# Reading a nanobody interface on a DUF721 protein

The nanobody studied here covers a mostly helical surface of a bacterial DUF721 domain-containing protein, where hydrophobic side chains lie among charged ones beside a short loop.

Target: MKRPYELGTVINKVLRDLHIEKKVYQSQALVVWNEAVGEKISKISKPERVVNGKLFVRVDSPGWRIELIHLKGSIIKRLNTRIGVDAITDIIFI

Starting nanobody: QVQLVETGGGLVQPGGSLRLSCTASGFTVGSRAMTWYRQAPGKQRELVAVITSRDGTTNYTDSVRGRFTISRDNTKNMVYLQMNSLKPEDTAVYYCNVFLRSSWGQGTQVTVSS

Predicted starting complex, target first:
């Protein structure tokens, strides 16, 4: 018996490829942020990273941070529409 | 805008075959992992098959392995599900989708009955 690990290897490859693809979609949030939020918000915010579907965004102003928290749901929708899949589940303003 | 249209369903006898087609627009099917799901009456939608974006590696749920084949045609921007040796328990609405997308088309009905 010559390759029992090949069956597990095929399953692991599919799971790895899907995991990579998920991370690529999540990372696209960093690319599309400016378009999704518009010029005004893009000037006072900086998307930094995505971790497990959560987009971390630095916001320079406490007043803007409060406003963006109320807009979170609509921003997530605009991000995912531009990405083409439901990649982002939450935004954390820091 | 991503759109996916499923066709090819129908009524077939046990042991028969059907080929489902998924016509995609708004993206290139070869650039994304593509899935087939099915939903039988009163049951949750379940994954049936996946084809990965990079080298097109496939996987299947155990109940269809060896009977169903997922494939794609990048020139026509289509995804297929070849269904052989059909059983009554394969009766369901079949849906094509992009991996991680939660919006669904109308699907195509497959009914396996004697």
């Amino acid at each position: 018996m010559k390759r029992p690990y090949e069956l597990g290897t095929v399953i692991n490859k599919v799971l790895r490829d899907l995991h990579i693809e998920k991370k690529v979609y999540q990372s696209q949030a960093l690319v599309v942020w400016n378009e999704a939020v518009g010029e005004k918000i893009s000037k006072i915010s900086k998307p930094e990273r995505v971790v497990n579907g959560k987009l971390f965004v630095r916001v320079d102003s406490p007043g803007w941070r409060i406003e963006l928290i109320h807009l979170k749901g609509s921003i997530i929708k605009r991000l995912n529409t531009r990405i083409g899949v439901d990649a982002i589940t939450d935004i954390i303003f820091i | 805008q991503v759109q996916l249209v499923e066709t090819g369903g129908g009524l077939v006898q046990p042991g028969g075959s059907l080929r489902l087609s998924c016509t995609a627009s708004g993206f290139t099917v070869g650039s994304r992992a593509m899935t087939w799901y099915r939903q039988a009456p009163g049951k949750q939608r379940e994954l049936v098959a996946v084809i990965t974006s990079r080298d097109g590696t496939t996987n299947y749920t155990d109940s269809v392995r060896g009977r169903f084949t997922i494939s794609r045609d990048n020139t026509k921007n289509m995804v297929y599900l070849q269904m052989n040796s059909l059983k009554p328990e394969d009766t369901a609405v079949y849906y094509c989708n992009v991996f991680l997308r939660s919006s669904w088309g109308q699907g195509t009905q497959v009914t396996v009955s004697s």

All structures and binding effects here are computed, and none has been tested experimentally. Numbering runs sequentially along each chain, without an antibody numbering scheme. Every mutation is in the nanobody, and each mutant is compared with the working design, the best so far, which changes only where stated.

## T to V at position 52

Problem: T52 in CDR2 rests against target V14 and D17. What does replacing its hydroxyl with a methyl do?

Solution: Predicted binding is essentially unchanged, so T52 stays. Valine keeps both contacts and adds target L18, suggesting that shape matters more than the hydroxyl.

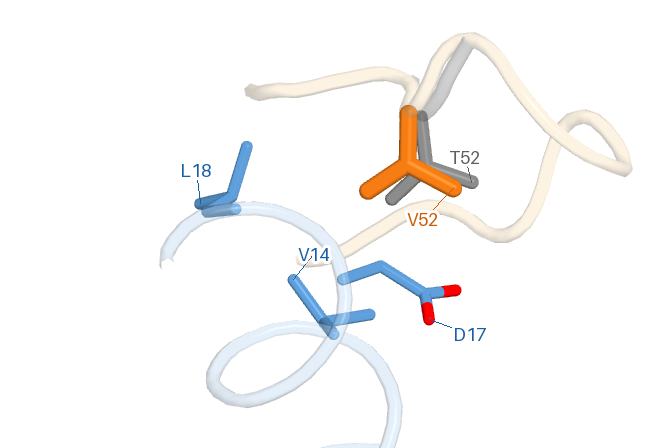
T to V at position 52 beside target V14, D17 and L18, with the old side chain gray, the new one orange and target residues blue. Only one of the repeated predictions is pictured each time, with dashes for its possible hydrogen bonds; the text counts only contacts that most of the models share.

## A to V at position 33

Problem: The backbone of A33 in CDR1 hydrogen-bonds to target E21. How does a branched side chain fare?

Solution: The mutation is predicted to weaken binding. No reliable pose emerges, but valine may crowd that backbone bond.

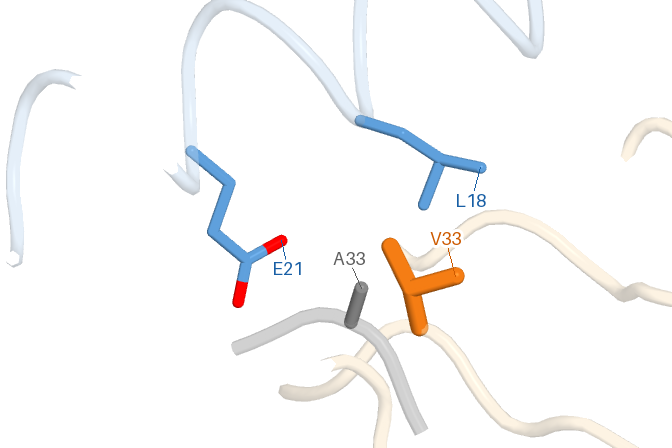
A to V at position 33, near target L18 and E21.

## S to D at position 53, T to A at 58, L to I at 100

Problem: S53 hydrogen-bonds to target E21, and T58 grazes V14. L100 in CDR3 lies against target K22 and V85, pairing backbones with D86. What follows when all three change?

Solution: By the model, this mutant is less likely to bind, and its placement is uncertain. Aspartate might repel E21, though no mutation is isolated.

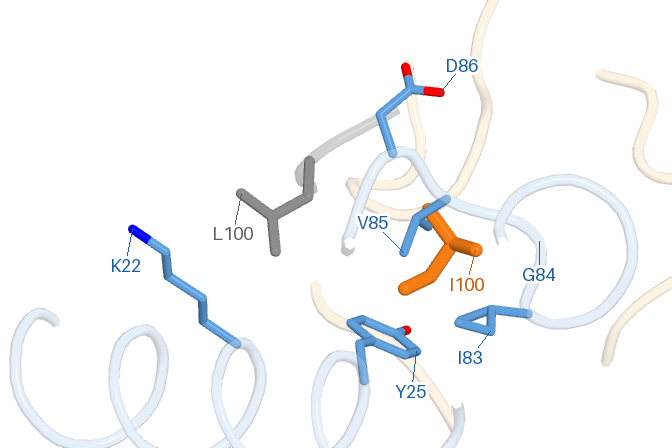
L to I at position 100, overlaid on the working design's pose near target K22, V85 and D86.

## R to Y at position 32, L to N at 100, R to T at 101

Problem: R32 in CDR1 packs against and hydrogen-bonds to target Y25. L100 contacts target K22, V85 and D86, while R101 brushes the last two. Do neutral polar replacements suit?

Solution: Together they are predicted to impair binding, leaving no dependable pose. Losing leucine's hydrophobic packing is one possible cause.

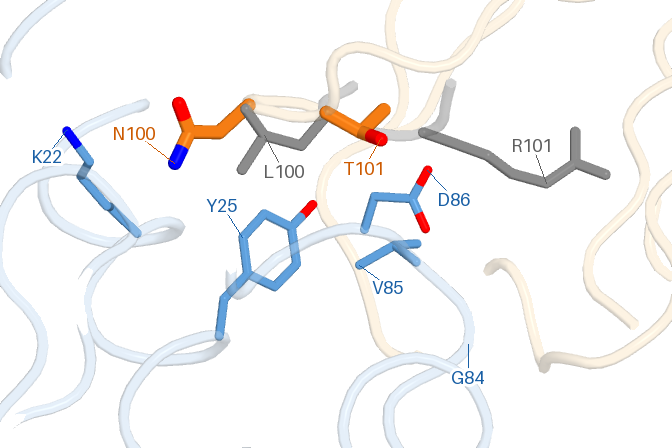
L to N at position 100 and R to T at 101, near target K22, V85 and D86.

## T to W at position 57, F to I at 99

Problem: T57 touches target V14, and F99 touches L18. What if the first gains rings and the second loses one?

Solution: Predicted binding weakens, and the model cannot settle on a pose. Tryptophan could be too large, or isoleucine could cover L18 poorly.

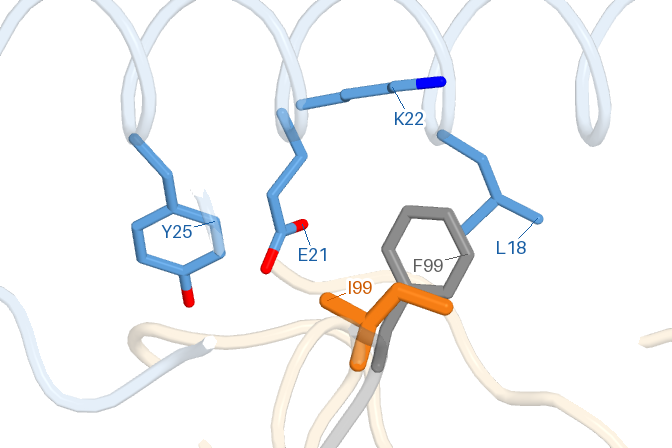
F to I at position 99, overlaid on the working design's pose near target L18 and E21.

## R to L at position 32, T to W at 58, N to F at 59

Problem: R32 engages target Y25, N59 rests on V14, and T58 only skims it. Does this surface want more hydrophobic partners?

Solution: The model makes this mutant less likely to bind. Without a trustworthy pose, added bulk and the lost arginine both remain plausible causes.

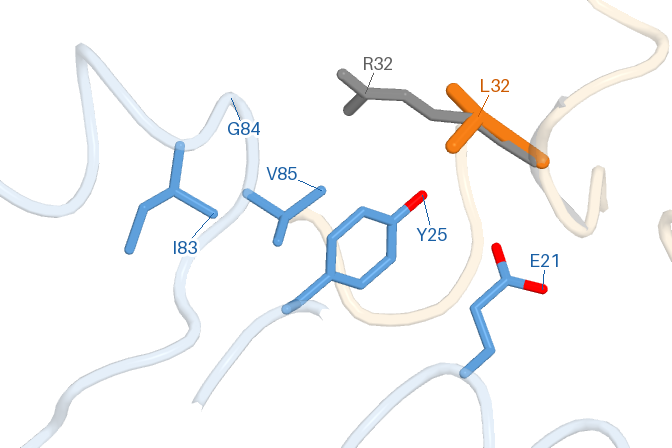
R to L at position 32, overlaid on the working design's pose near target Y25 and I83.

## A to H at position 33, N to P at 59

Problem: A33 bonds to target E21 through its backbone, and N59 contacts V14. How do rings fare at both sites?

Solution: The pair is predicted to impair binding, with no clear docking arrangement. Histidine may crowd E21, or proline may distort the nanobody's backbone.

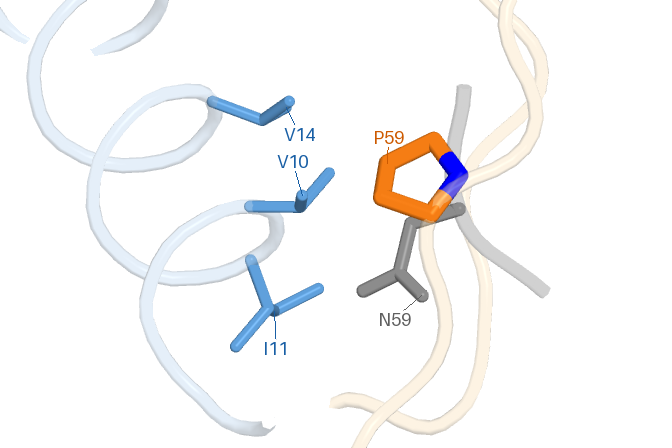
N to P at position 59, near target V10, I11 and V14.

## R to A at position 32

Problem: R32 offers target Y25 both packing and a hydrogen bond. What does trimming it to a methyl do?

Solution: This alone is predicted to weaken binding, and the pose becomes uncertain. Arginine's reach and polar tip probably matter, which may also bear on the earlier mutants lacking it.

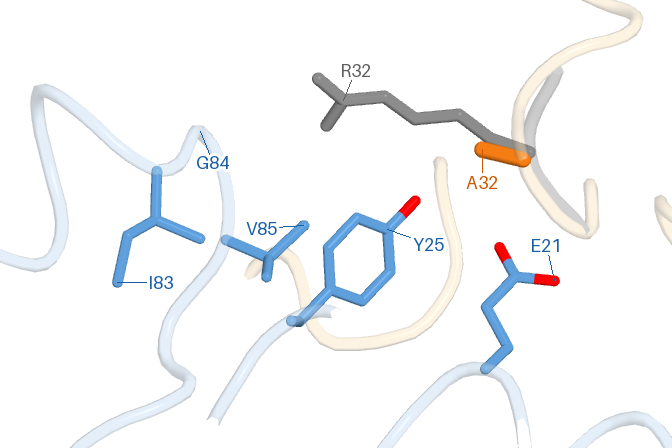
R to A at position 32, overlaid on the working design's pose near target E21 and Y25.

## R to A at position 54, F to Y at 99

Problem: R54 forms a salt bridge with target D17, and F99 sits against L18. What comes of removing a charge and adding a hydroxyl?

Solution: The pair is predicted to strengthen binding and becomes the working design. A54 hardly reaches D17, while Y99 keeps the L18 contact. The salt bridge seems dispensable, but these contacts do not explain the gain.

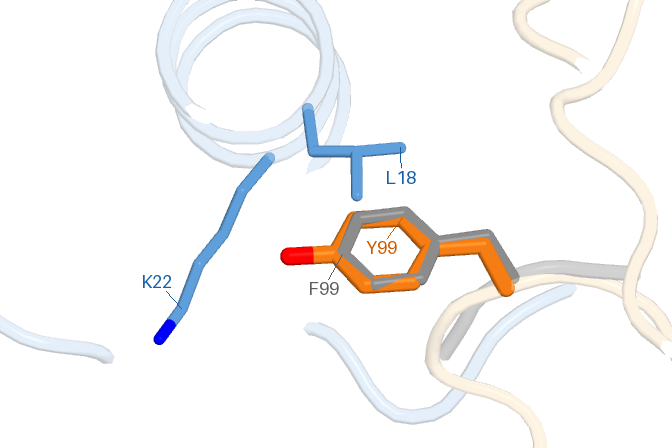
F to Y at position 99, near target L18 and K22.

## S to N at position 53, R to E at 101, S to Y at 102

Problem: S53 hydrogen-bonds to target E21. R101 skims target G84 and D86, and S102 bonds to D86 through backbone and side chain. How does this combination fare?

Solution: It is far less likely to bind, by the model, and has no reliable pose. E101 might repel D86, or N53 might fit poorly against E21.

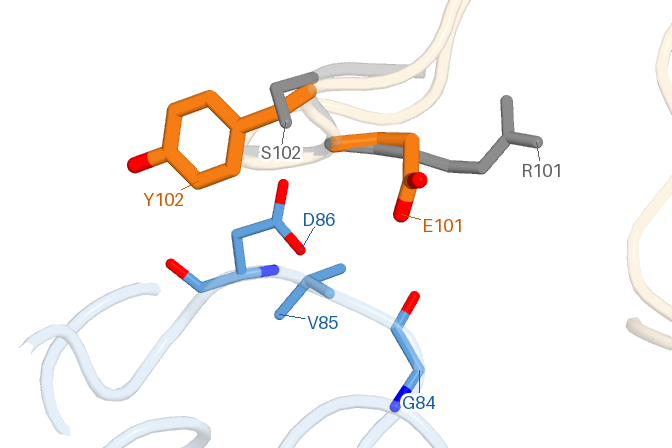
S to Y at position 102 and R to E at 101, overlaid on the working design's pose near target G84, V85 and D86.

## T to L at position 52

Problem: T52 still lies against target V14 and D17. Will leucine behave as valine does?

Solution: Leucine is predicted to impair binding severely, and the model finds no convincing pose. Threonine and valine share a compact, branched shape, so the longer leucine probably does not fit.

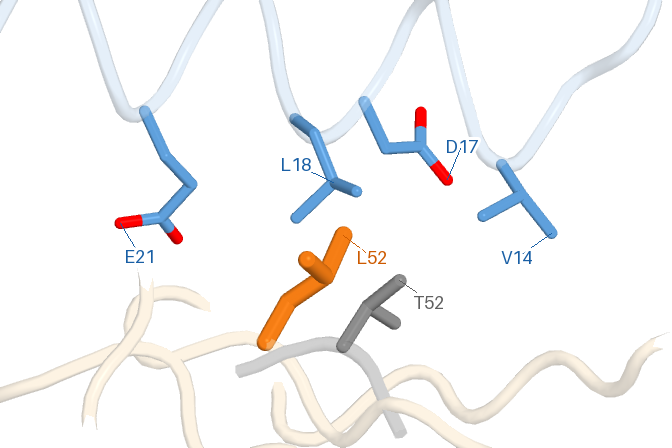
T to L at position 52, near target V14, D17 and L18.

## A to S at position 33

Problem: A33 bonds to target E21 only through its backbone. What does a hydroxyl change?

Solution: Serine is predicted to improve binding and joins the working design. It keeps the backbone bond and adds a side-chain bond to E21, probably by being polar yet small. Elsewhere, A54 now packs against target D17, framework R65 against L7, and Y99 against E21.

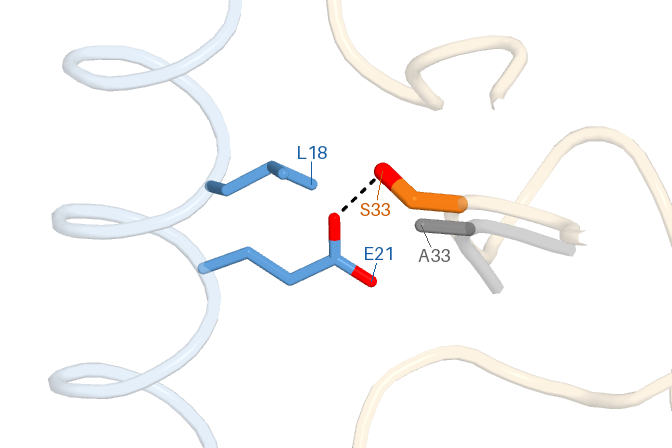
A to S at position 33, near target L18 and E21.

## R to Y at position 32, Y to Q at 99

Problem: R32 holds target Y25, while Y99 covers L18 and E21. Can the nanobody gain a ring at one site and give one up at the other?

Solution: Predicted binding weakens sharply, with no dependable pose. Losing R32 fits the earlier alanine result, and glutamine may also cover L18 poorly.

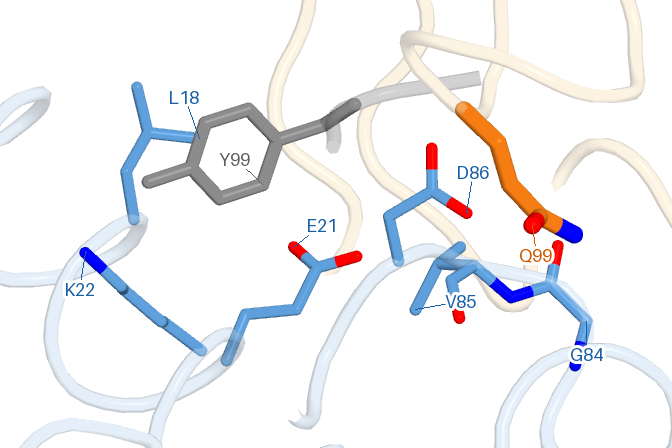
Y to Q at position 99, overlaid on the working design's pose near target L18, E21 and K22.

## V to G at position 98

Problem: V98 in CDR3 makes only glancing contact with target V85. What happens without its side chain?

Solution: The mutant is much less likely to bind, by the model, and cannot be placed reliably. So light a contact hardly explains this; glycine may loosen CDR3.

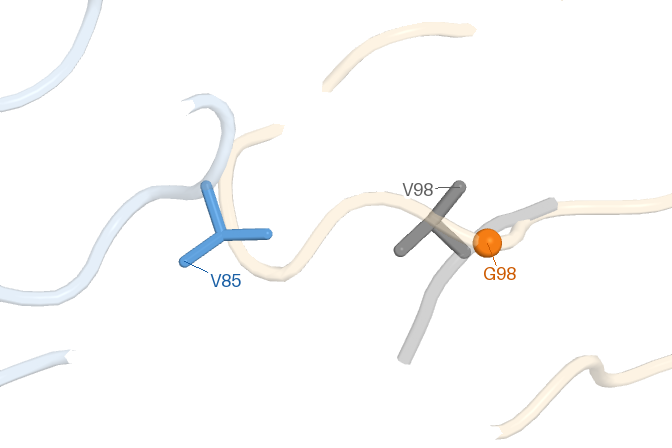
V to G at position 98, near target V85.

## T to A at position 57, L to F at 100

Problem: T57 rests on target V14. L100 now contacts target K22, Y25 and V85 and pairs backbones with D86. What if one shrinks and the other grows?

Solution: The mutations are predicted to weaken binding. A57 scarcely reaches V14, and F100 keeps K22 and Y25 but loses V85 and the D86 bond. R101 picks up V85, while A54 and Y99 lose their packing on D17 and E21. Either mutation could be responsible.

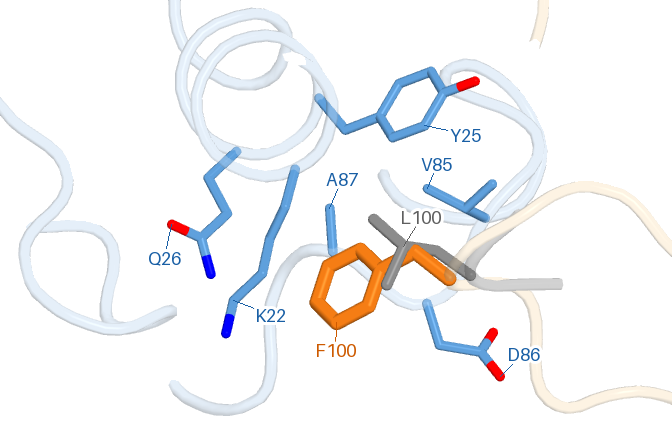
L to F at position 100, near target K22, Y25, V85 and D86.

## S to A at position 33, L to F at 100

Problem: S33 bonds to target E21 through backbone and hydroxyl, and L100 engages K22, Y25, V85 and D86. How does phenylalanine fare alongside alanine?

Solution: The model predicts impaired binding. F100 keeps leucine's contacts and adds target L18 and E21, while V98 and R101 pack against V85. However, the hydroxyl bond disappears, and V50, A54 and N59 lose their packing on the target helix. Local gains may be offset by these losses.

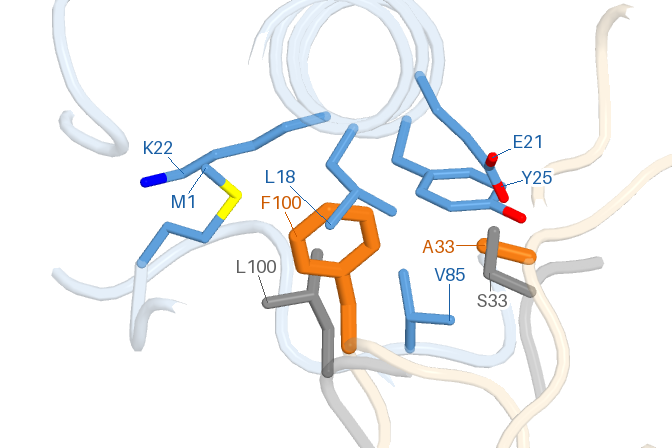
L to F at position 100 and S to A at 33, near target E21, K22, Y25 and V85.

## D to K at position 55

Problem: D55 forms a salt bridge with target K13 but lies near the like-charged D17. Which charge suits this spot?

Solution: Lysine is predicted to weaken binding. It loses the bridge and only brushes D17, while V50, A54 and R65 lose packing contacts. Pairing with K13 apparently outweighs repulsion from D17.

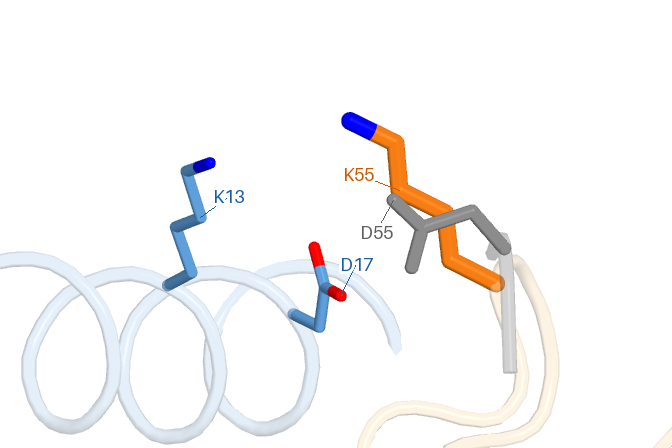
D to K at position 55, near target K13 and D17.

## A to R at position 54, L to M at 100, S to Y at 102

Problem: A54 touches target D17, L100 engages K22, Y25, V85 and D86, and S102 hydrogen-bonds to D86. What do three longer side chains bring?

Solution: Together they are predicted to strengthen binding and are carried forward. M100 keeps leucine's contacts and reaches target A87. Y102 keeps the backbone bond to D86, trading the side-chain bond for packing. R54 only grazes K13 and D17, Y99 gains K22, and T52 loses D17. Flexible methionine may fit better, but no mutation can be credited alone.

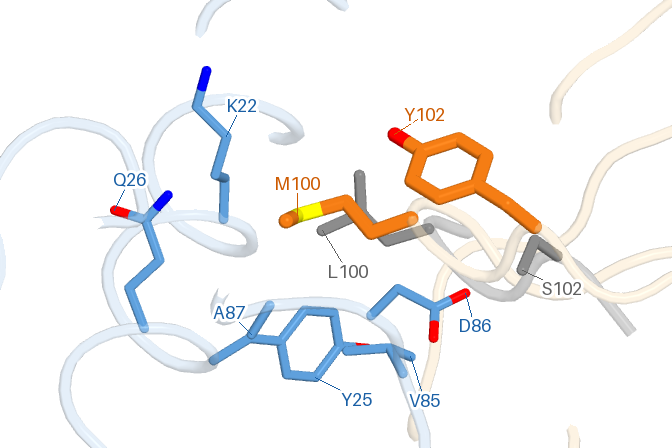
L to M at position 100 and S to Y at 102, near target K22, Y25, D86 and A87.

## What the target wants from a binder

This last mutant is the best overall, differing from the start at S33, Y99, M100 and Y102. It is predicted to bind far better than the start, with a moderately confident interface.

Final nanobody: QVQLVETGGGLVQPGGSLRLSCTASGFTVGSRSMTWYRQAPGKQRELVAVITSRDGTTNYTDSVRGRFTISRDNTKNMVYLQMNSLKPEDTAVYYCNVYMRYSWGQGTQVTVSS

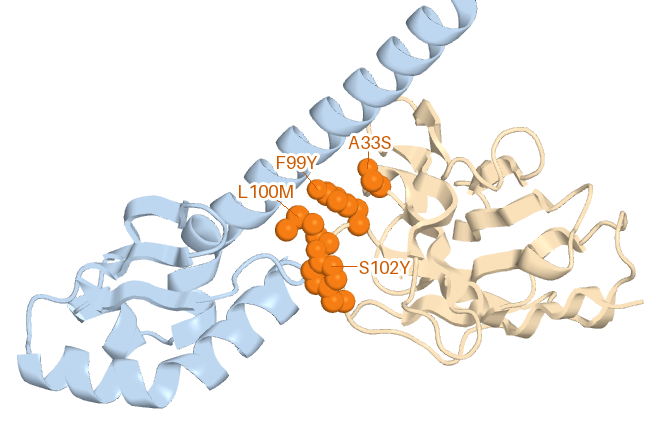
The final complex, target pale blue and nanobody pale orange, with side chains that differ from the start as orange spheres.

Along the target's helical face, the predictions favor small hydrogen-bonding residues at nanobody positions 33 and 53 facing E21, compact threonine or valine at 52 against V14, and aspartate at 55 facing K13. They favor arginine at 32, which finally packs against target Y25 and bonds to the backbone of I83.

In CDR3, they favor keeping V98 and an aromatic at 99, where tyrosine covers target L18 and bonds to its backbone. Position 100 appears to suit a flexible hydrophobic chain among target K22, Y25, V85 and A87, with the backbones of 100 and 102 bonded to D86.

The predictions argue against extra bulk at 33 or 52, trimming R32, reversing the charge at 55 and placing glycine at 98.